# Reading a nanobody interface on an Arthrobacter UPF0102 protein

## The target and its site

The target is the UPF0102 protein E4J89_14925 from the bacterium Arthrobacter, and the chain used here may be one domain of it.

Target sequence: MRAKDELGRRGEEMAAAFLAGAGQRVIDRNWRSPDGELDLITVDGASIVVSEVKTRRSTDYGHPFEAITGAKVRRLRSLGHQWLRDHGMAGTTMRVDAVAVLYGQARWPVIEYLKDVG

The site considered here joins two surfaces. One is a helix, with R10, E13, M14, A16, A17, F18, A20 and A22 along it and G21 near its end. The other is the loop from Y103 to P109, which carries the large aromatic W108. Strand residues R29, V110 and I111 lie alongside. Much of this surface is nonpolar, with charge supplied by R10, E13, R29 and R107.

The binder is a nanobody, a single antibody domain that reaches its target mainly through three loops, CDR1, CDR2 and CDR3. Its residues are numbered sequentially along the chain shown, not by an antibody scheme.

Starting binder sequence: QVQLVETGGGLVQAGGSLRLSCAASGSTSSIYAMGWFRQAPGKEREFVATIFLAGGVTYYADSVKGRFTISRDNGKNMVYLQMHSLKPEDTAIYYCAADRLGGSVYGEEPDYWGQGTQVTVSS

Predicted complex (target, then binder):
Amino acid sequence: MRAKDELGRRGEEMAAAFLAGAGQRVIDRNWRSPDGELDLITVDGASIVVSEVKTRRSTDYGHPFEAITGAKVRRLRSLGHQWLRDHGMAGTTMRVDAVAVLYGQARWPVIEYLKDVG
Amino acid sequence: QVQLVETGGGLVQAGGSLRLSCAASGSTSSIYAMGWFRQAPGKEREFVATIFLAGGVTYYADSVKGRFTISRDNGKNMVYLQMHSLKPEDTAIYYCAADRLGGSVYGEEPDYWGQGTQVTVSS
């Protein structure tokens, strides 16, 4: 397993724990379909939340959320609606969130969280 | 606006145990992680352990894994570092540190620091 893949896996575990501690209930992870993948799916009150997780090293100077484009958000929404249909939850309120996990040198990772990115 | 106060430092013989405490006060509602760094004389400050307050996920430096345990008190802004099997190389000033949501995006340093507490491990 490459170190890059391990970093991403650890970042998703941390994001899941963060969302759980924030009062959301994690109900699915790494869901795959022929059209794409979703990182985390949670329940937050009455809403289903699709959270995109971005993991960066401290040597990556770009803002983590810069990779979450309008096109990416539209794709995540489409996949989220497919997830809802597959789970008998069509019509449930849904939103897309983003969680950034930033690994630095000689310190614990930093969490950034942006609700309802589009 | 956040103050961190460490207690529990002291002198202990090698092989012994010690428990450090960190109390957070002030505007603590956005704190999502608390942990410990240490600095030995003439050395750079190094990461020791952290706990993410939501979910309880922990991380440890390799040098302390298996010997140190970080934990938190339910319903309190208290974090503990339980140290076992202490070695002379663990001698350092131990600093509590904390991060808040909306703090540094680039992950340079923790947002808040305590004053430090001395741990001395004698042979």

Every pose and outcome below is computed, not measured: the effect of each sequence change is inferred from how a structure prediction model rates the interface. The starting design is the first working design, and the model does not settle on a reliable placement for it. Its residues therefore cannot yet be assigned contacts.

## The three loops of the binder

The first variant makes two edits, A54→L in CDR2 and E109→L in CDR3. Alanine 54 is small and nonpolar, while E109 carries a negative charge; both become a bulkier, greasy leucine. The variant is predicted to destabilize the complex, so neither edit is kept. The model still finds no reliable placement, and without contacts to compare, the reason stays open.

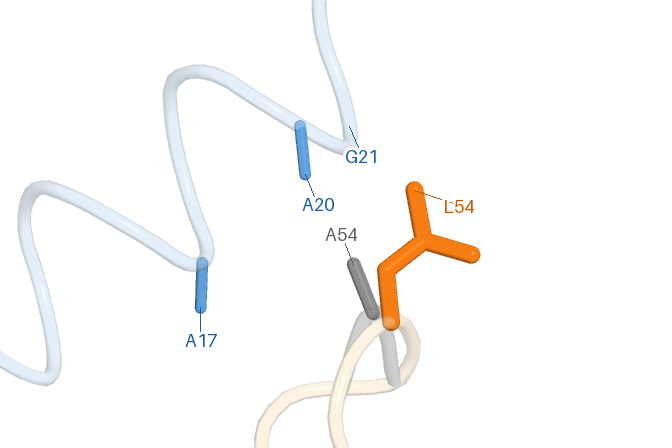
Close-up of A54→L, with the old binder laid onto the new pose: old side chain gray, new one orange, and target residues A17, A20 and G21 blue. The close-ups each come from a single predicted structure, whose polar contacts are dashed; the text follows the consensus of the predictions, so the two can differ.

Next come G35→L in CDR1 and P110→F in CDR3. G35 has no side chain, so leucine adds bulk where there was none; at 110, a compact, rigid proline gives way to a large aromatic ring. The modelled interaction gets weaker, and the working design stays as it was. Added size at either position could be the problem, but with the binder still not reliably placed, this is only a guess.

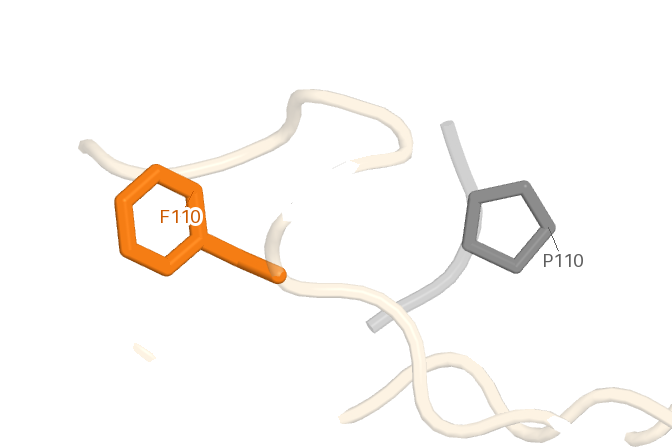
Close-up of P110→F, with the old binder laid onto the new pose and no target residue close enough to be drawn.

Three edits follow together: F52→W in CDR2, and G107→Y and P110→K in CDR3. The first exchanges one aromatic for a larger one, the second puts a ring on a bare glycine, and the third replaces proline with a long, positively charged chain. This combination is predicted to be deleterious, and none of it is carried forward. No dependable contacts emerge, so the loss cannot be pinned on any one of the three.

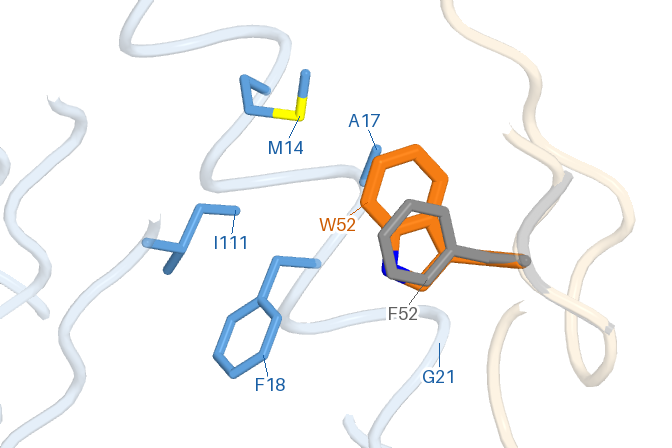
Close-up of F52→W, with the old binder laid onto the new pose and target residues M14, A17, F18, G21 and I111 drawn.

Another variant combines T50→M in CDR2 with A97→F and G107→K in CDR3. Each new side chain is larger than the old one, and the lysine also brings a positive charge. Again the complex is predicted to be less stable than with the working design, which remains unchanged. The placement is still unsettled, so the model offers no contact that would explain the result.

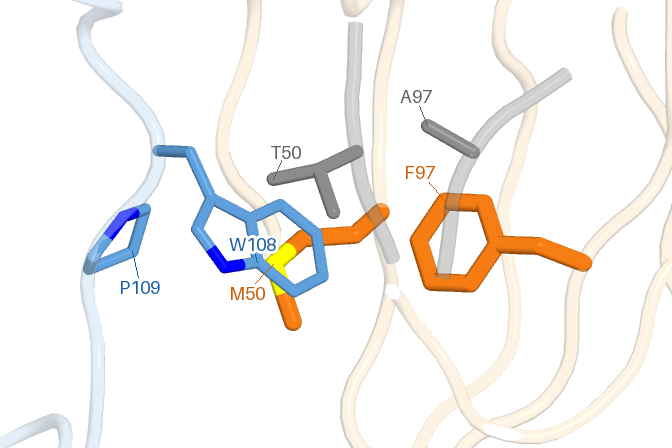
Close-up of T50→M and A97→F, with target residues W108 and P109 drawn.

G35→L now returns with a different partner, A98→V at the base of CDR3. Both edits add nonpolar bulk, one to a glycine and the other to an alanine. The outcome is predicted to be deleterious here too, and both are dropped. Leucine at 35 has now appeared in two weaker variants, which fits the idea that this glycine has little room to grow, although neither variant tests it alone.

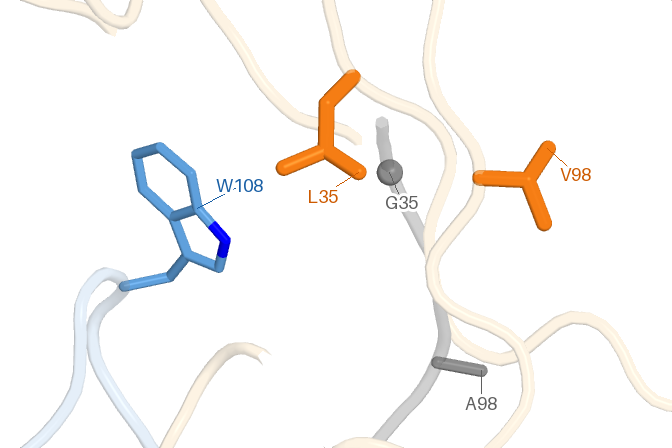
Close-up of G35→L and A98→V, with target residue W108 drawn.

## CDR2 against the helix, CDR3 against the strand

This variant edits CDR2 at V57→L and CDR3 at S104→I and V105→T. Leucine extends valine's nonpolar side chain, isoleucine replaces a small polar serine, and threonine swaps one of valine's methyl groups for a hydroxyl. The predicted gain is large, and all three edits enter the working design. The binder now has a reliable modelled pose. L57 rests against the target's E13, M14 and A17, I104 contacts L114 and shares a backbone-to-backbone hydrogen bond with Y113, and T105 sits against E112. Greasy side chains suit the nonpolar parts of this surface, a likely contribution, but the three edits arrive together and cannot be ranked.

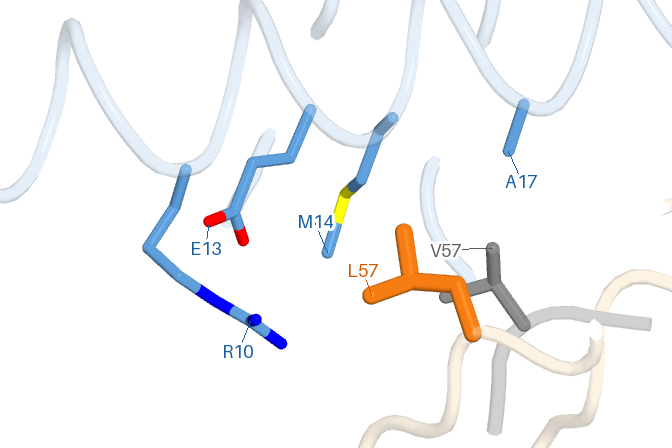
Close-up of V57→L, with target residues R10, E13, M14 and A17 drawn.

With contacts to read, the next variant changes L57→I, D99→N and I104→K. In the working design L57 and I104 make the contacts just described, while D99, in CDR3, lies against the target's W108. The edits reshape a nonpolar side chain, remove a negative charge and introduce a positive one. Together they are predicted to destabilize the complex severely, and the reliable pose disappears. All three are rejected. Lysine's charge is a poor match for the nonpolar L114, one plausible source of trouble among three.

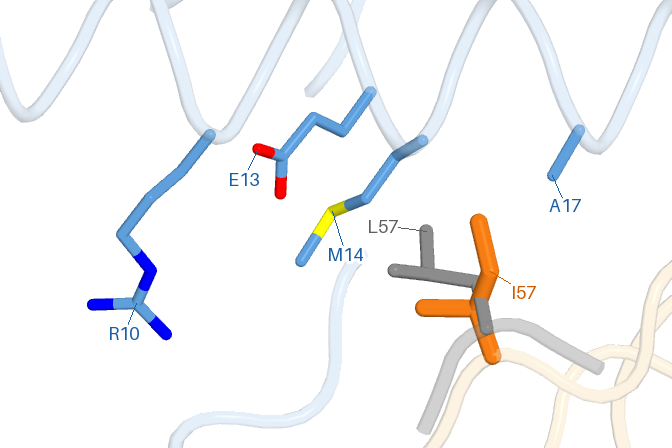
Close-up of L57→I, with target residues R10, E13, M14 and A17 drawn.

F52→V, Y106→V and G107→E come next. F52 nestles among M14, A17, F18 and I111 of the target. Y106 touches F18 and I111 and also bonds backbone to backbone with I111, while G107 only grazes the stretch from R107 to V110. The modelled interaction becomes far weaker and the binder loses its dependable placement, so the working design stands. Two aromatic rings are lost at once, and valine offers much less surface to replace them; that is a reasonable inference, though the added glutamate may matter too.

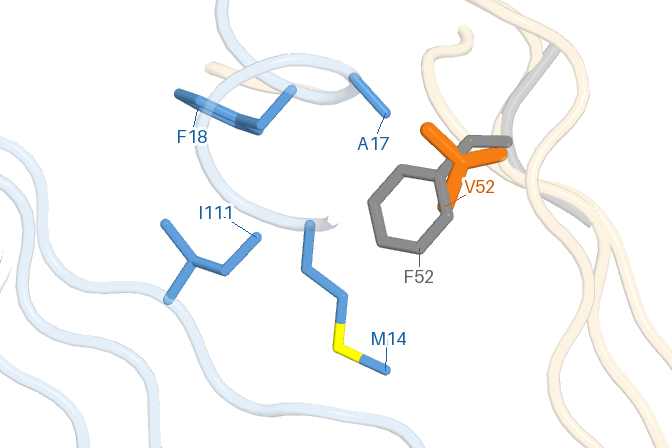
Close-up of F52→V, with the variant laid onto the earlier design's pose and target residues M14, A17, F18 and I111 drawn.

A subtler change at the same CDR2 position is F52→Y, paired here with A97→G in CDR3. Tyrosine keeps the ring of phenylalanine and adds a hydroxyl. A97 uses its single methyl group against W108, and glycine removes it. This pair is predicted to be strongly deleterious, with the pose lost again, and neither edit is retained. A polar hydroxyl may sit badly in the mostly nonpolar pocket around F52, but the loss of A97's methyl could equally contribute.

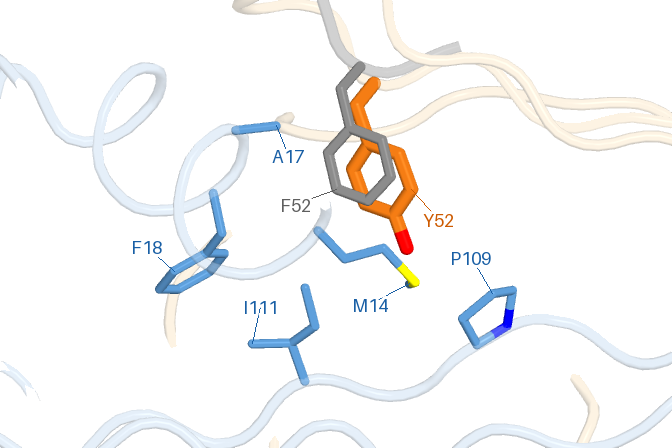
Close-up of F52→Y, with target residues M14, A17, F18, P109 and I111 drawn.

## CDR1, CDR2 and the surface of W108

Three loop positions change in the next variant: A33→L in CDR1, L57→V in CDR2 and E108→G in CDR3. A33 makes only slight contact with the target's W108, L57 covers E13, M14 and A17, and E108 leans on V110. The second edit restores the valine of the starting design. The complex is predicted to be more stable, and all three edits join the working design. L33 now lies properly against W108, V57 keeps E13 and A17 but gives up M14, and G108 merely skims V110. Elsewhere D99 gains a hydrogen bond to W108, while I104 loses its contacts with Y113 and L114. The larger nonpolar side chain at 33 probably helps cover W108, though its share of the gain is not isolated.

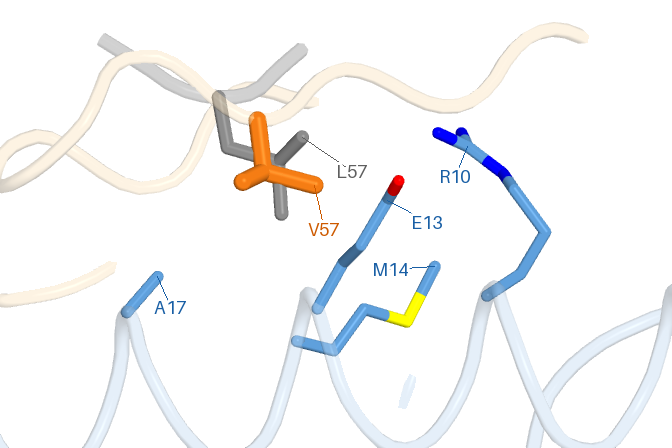
Close-up of L57→V, with target residues R10, E13, M14 and A17 drawn.

T50→M is tried again, this time beside T105→Y in CDR3. T50 touches W108 and P109 of the target, and T105 has only light contact with V110 and E112. The variant is predicted to be deleterious, and the working design does not change. M50 keeps both of its neighbors and Y105 settles against E112, but F47, a framework residue, loses A106, and the backbone of T58 loses its hydrogen bond to R10. The bulkier side chains may disturb contacts around them, costing more than they add.

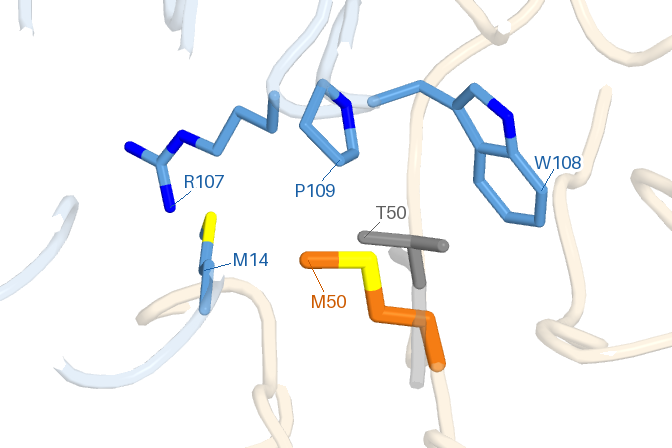
Close-up of T50→M, with target residues M14, R107, W108 and P109 drawn.

Two neighbors in CDR2 and one residue in CDR3 change next: T58→A, Y59→W and D99→N. T58 hydrogen-bonds to R10 through its backbone, Y59 lies across M14, Y103, G104 and P109, and D99 both contacts and hydrogen-bonds to W108. The result is predicted to be far less stable, and no edit is carried on. Yet the modelled contacts largely survive. A58 keeps the backbone bond, N99 keeps its bond to W108, and W59 loses P109 while its side chain gains a hydrogen bond to the backbone of G104. The contacts do not account for so large a drop.

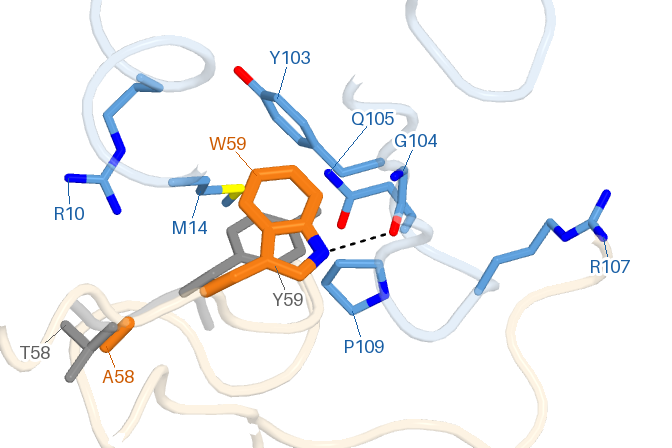
Close-up of Y59→W and T58→A, with target residues R10, M14, Y103, G104, Q105, R107 and P109 drawn.

The next set is L33→V and G35→E in CDR1 with Y106→F in CDR3. L33 covers W108, and G35 comes just within reach of the same residue. Y106 now sits among the target's T59, H63, P64 and E112, with its backbone hydrogen-bonded to E112. These edits are predicted to weaken the interaction drastically, and the model no longer places the binder with confidence. The working design is kept. A bulky, charged glutamate where glycine sat beside W108 is a likely contributor, but the other two edits cannot be excluded.

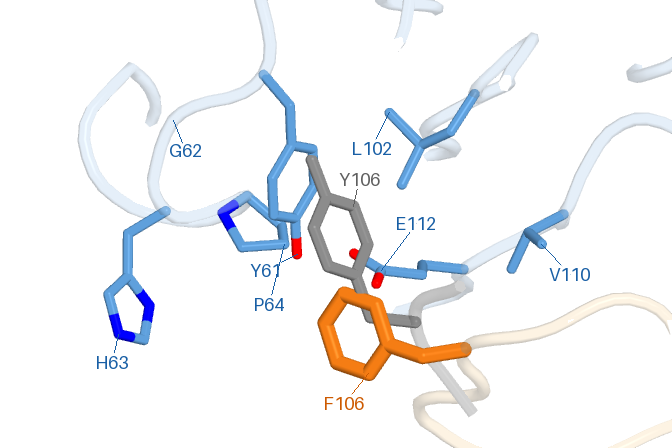
Close-up of Y106→F, with target residues Y61, G62, H63, P64, L102, V110 and E112 drawn.

A pair of CDR3 edits follows, A97→Y and Y106→W. A97 is the small residue against W108, and Y106 has the surroundings just described. Both replacements are large aromatics. The complex is predicted to be much less stable, its pose is lost, and both edits are discarded. A full ring in place of a methyl group may simply be too large beside W108, though Y106→W might also be at fault.

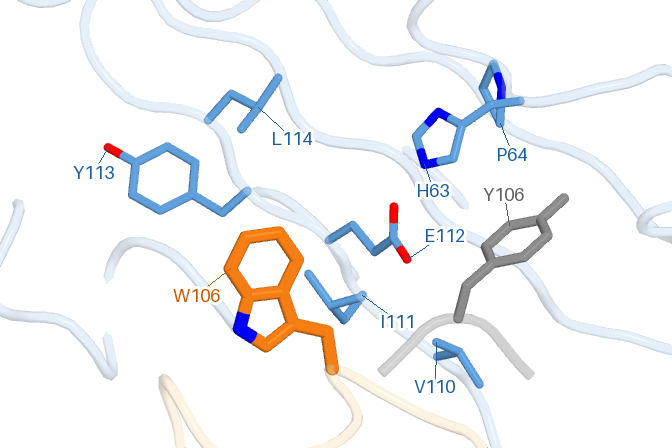
Close-up of Y106→W, with the variant laid onto the earlier design's pose and target residues H63, P64, V110, I111, E112, Y113 and L114 drawn.

## CDR3 from D99 to P110

D99→V and P110→I test both ends of this stretch. D99 touches and hydrogen-bonds to the target's W108, and P110 rests on the same residue. The modelled interaction gets weaker, so neither edit is adopted. V99 and I110 still contact W108, and I104 even regains Y113 and L114, but the hydrogen bond from position 99 is gone. Valine's side chain cannot form one, which is a plausible reason for the loss, with the proline edit as a second candidate.

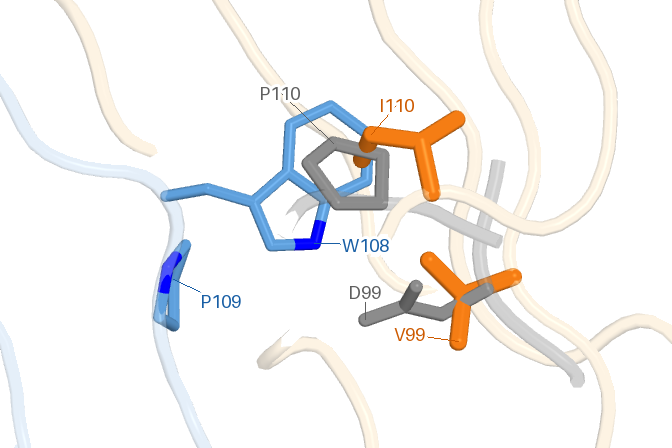
Close-up of D99→V and P110→I, with target residues W108 and P109 drawn.

In the middle of the loop, I104→R and T105→V change together. I104 contacts the target's I111, and T105 lightly touches V110 and E112. The variant is predicted to be neutral, and the working design is left as it is. R104 gives up I111 for a slight contact with E112, while V105 keeps the light contacts of T105. Arginine's positive charge near an acidic residue may offset the lost nonpolar contact.

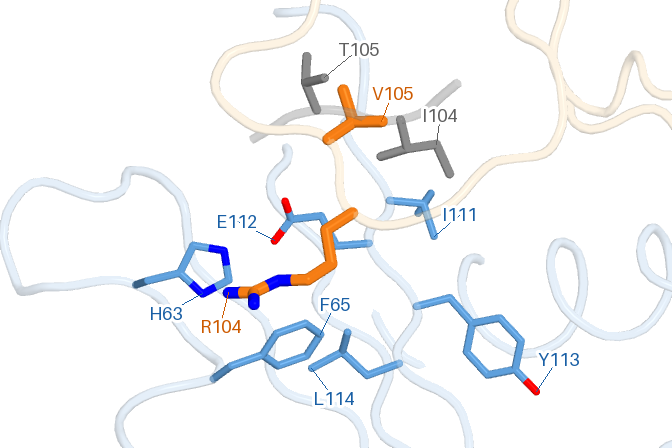
Close-up of I104→R and T105→V, with the old binder laid onto the new pose and target residues H63, F65, I111, E112, Y113 and L114 drawn.

Y32→T in CDR1 is then combined with D99→L and I104→Y in CDR3. Y32 lies against F18 and I111, D99 holds W108, and I104 touches I111. The variant is predicted to be severely destabilizing, with no dependable pose left, and all three edits are refused. Threonine cannot replace the broad aromatic surface of Y32, and leucine cannot hydrogen-bond as D99 does; either loss could contribute.

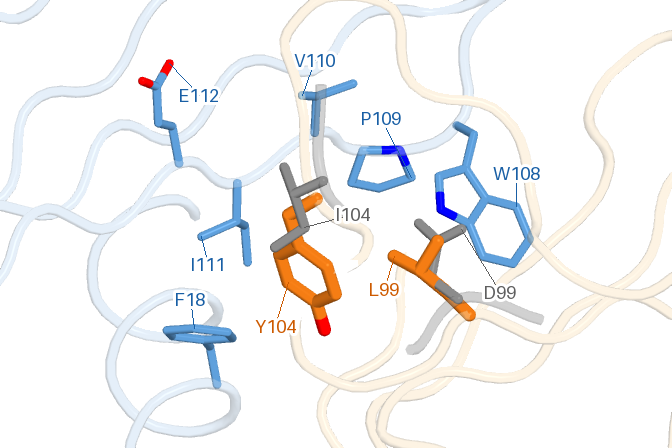
Close-up of I104→Y and D99→L, with target residues F18, W108, P109, V110, I111 and E112 drawn.

## The tip of CDR2

G55→L at the tip of CDR2 is paired with R100→A in CDR3. Neither G55 nor R100 has a steady contact with the target in the working design. The pair is predicted to be beneficial, and both edits are carried forward. L55 now covers A16, A17 and A20 on the helix, and F52 gains P109, while Y59 loses P109 and Y106 loses H63. A100 still touches nothing steadily. A leucine laid over a patch of alanines is a natural nonpolar match and the likelier source of the gain, though the contribution of R100→A is not separated.

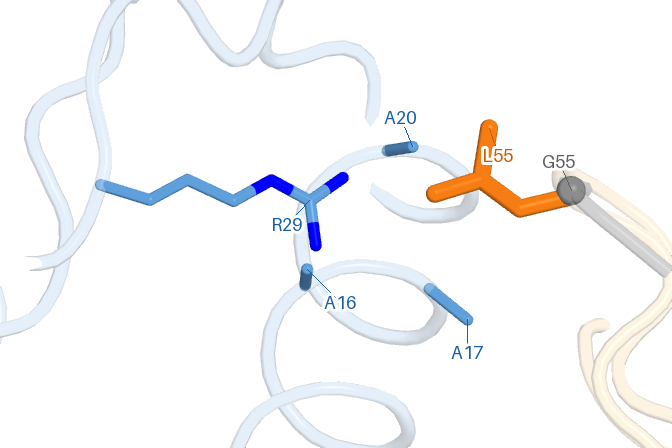
Close-up of G55→L, with target residues A16, A17, A20 and R29 drawn.

This is the best design overall. It differs from the start by A33→L, G55→L, R100→A, S104→I, V105→T and E108→G, and it is predicted to be far better than the start, with a confidently modelled interface.

Final binder sequence: QVQLVETGGGLVQAGGSLRLSCAASGSTSSIYLMGWFRQAPGKEREFVATIFLALGVTYYADSVKGRFTISRDNGKNMVYLQMHSLKPEDTAIYYCAADALGGITYGGEPDYWGQGTQVTVSS

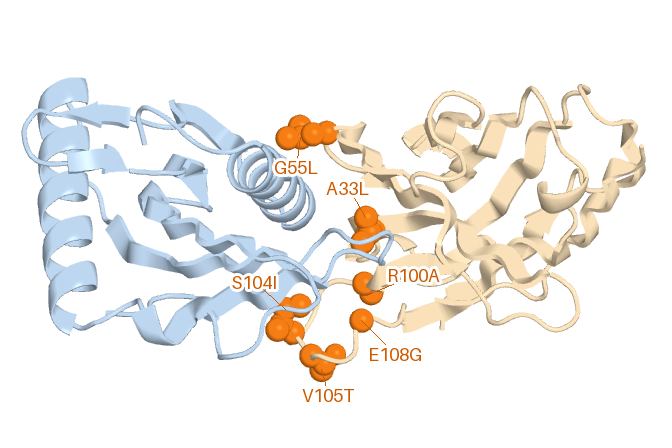
The whole final complex, with the target pale blue, the binder pale orange, and the side chains that differ from the start shown as orange spheres.

## What this target wants from a binder

The predictions favor a binder that grips W108 and covers the helix with nonpolar side chains. Around W108, the final model gathers L33, F37, F47, T50, A97, D99 and P110. Position 33 seems to want a nonpolar side chain with some reach, and 97 a small one: glycine, phenylalanine and tyrosine there all appear in weaker variants. Position 99 favors aspartate. Asparagine, valine and leucine all coincide with losses, even though asparagine keeps the hydrogen bond, so the negative charge itself may matter.

Along the helix, F52 is best left as phenylalanine, since tryptophan, valine and tyrosine all fare worse in company. L55 adds nonpolar cover over the alanines, and position 57 accepts valine or leucine in improving variants, with no clean test between them. Y32 and L101 reach F18, and Y59 supplies both an aromatic surface and side-chain hydrogen bonds to the backbone of Q105 and A106.

The predictions advise against adding bulk at G35 or G107, enlarging T50 to methionine, or replacing P110 or Y106, although every one of these edits was tried alongside others. Y106 has no steady contact in the final model, so its sensitivity is unexplained. Positions 104 and 105 look more forgiving, but not without limit: arginine at 104 is neutral beside valine at 105, while lysine and tyrosine at 104 occur only in variants that fail badly for reasons not isolated.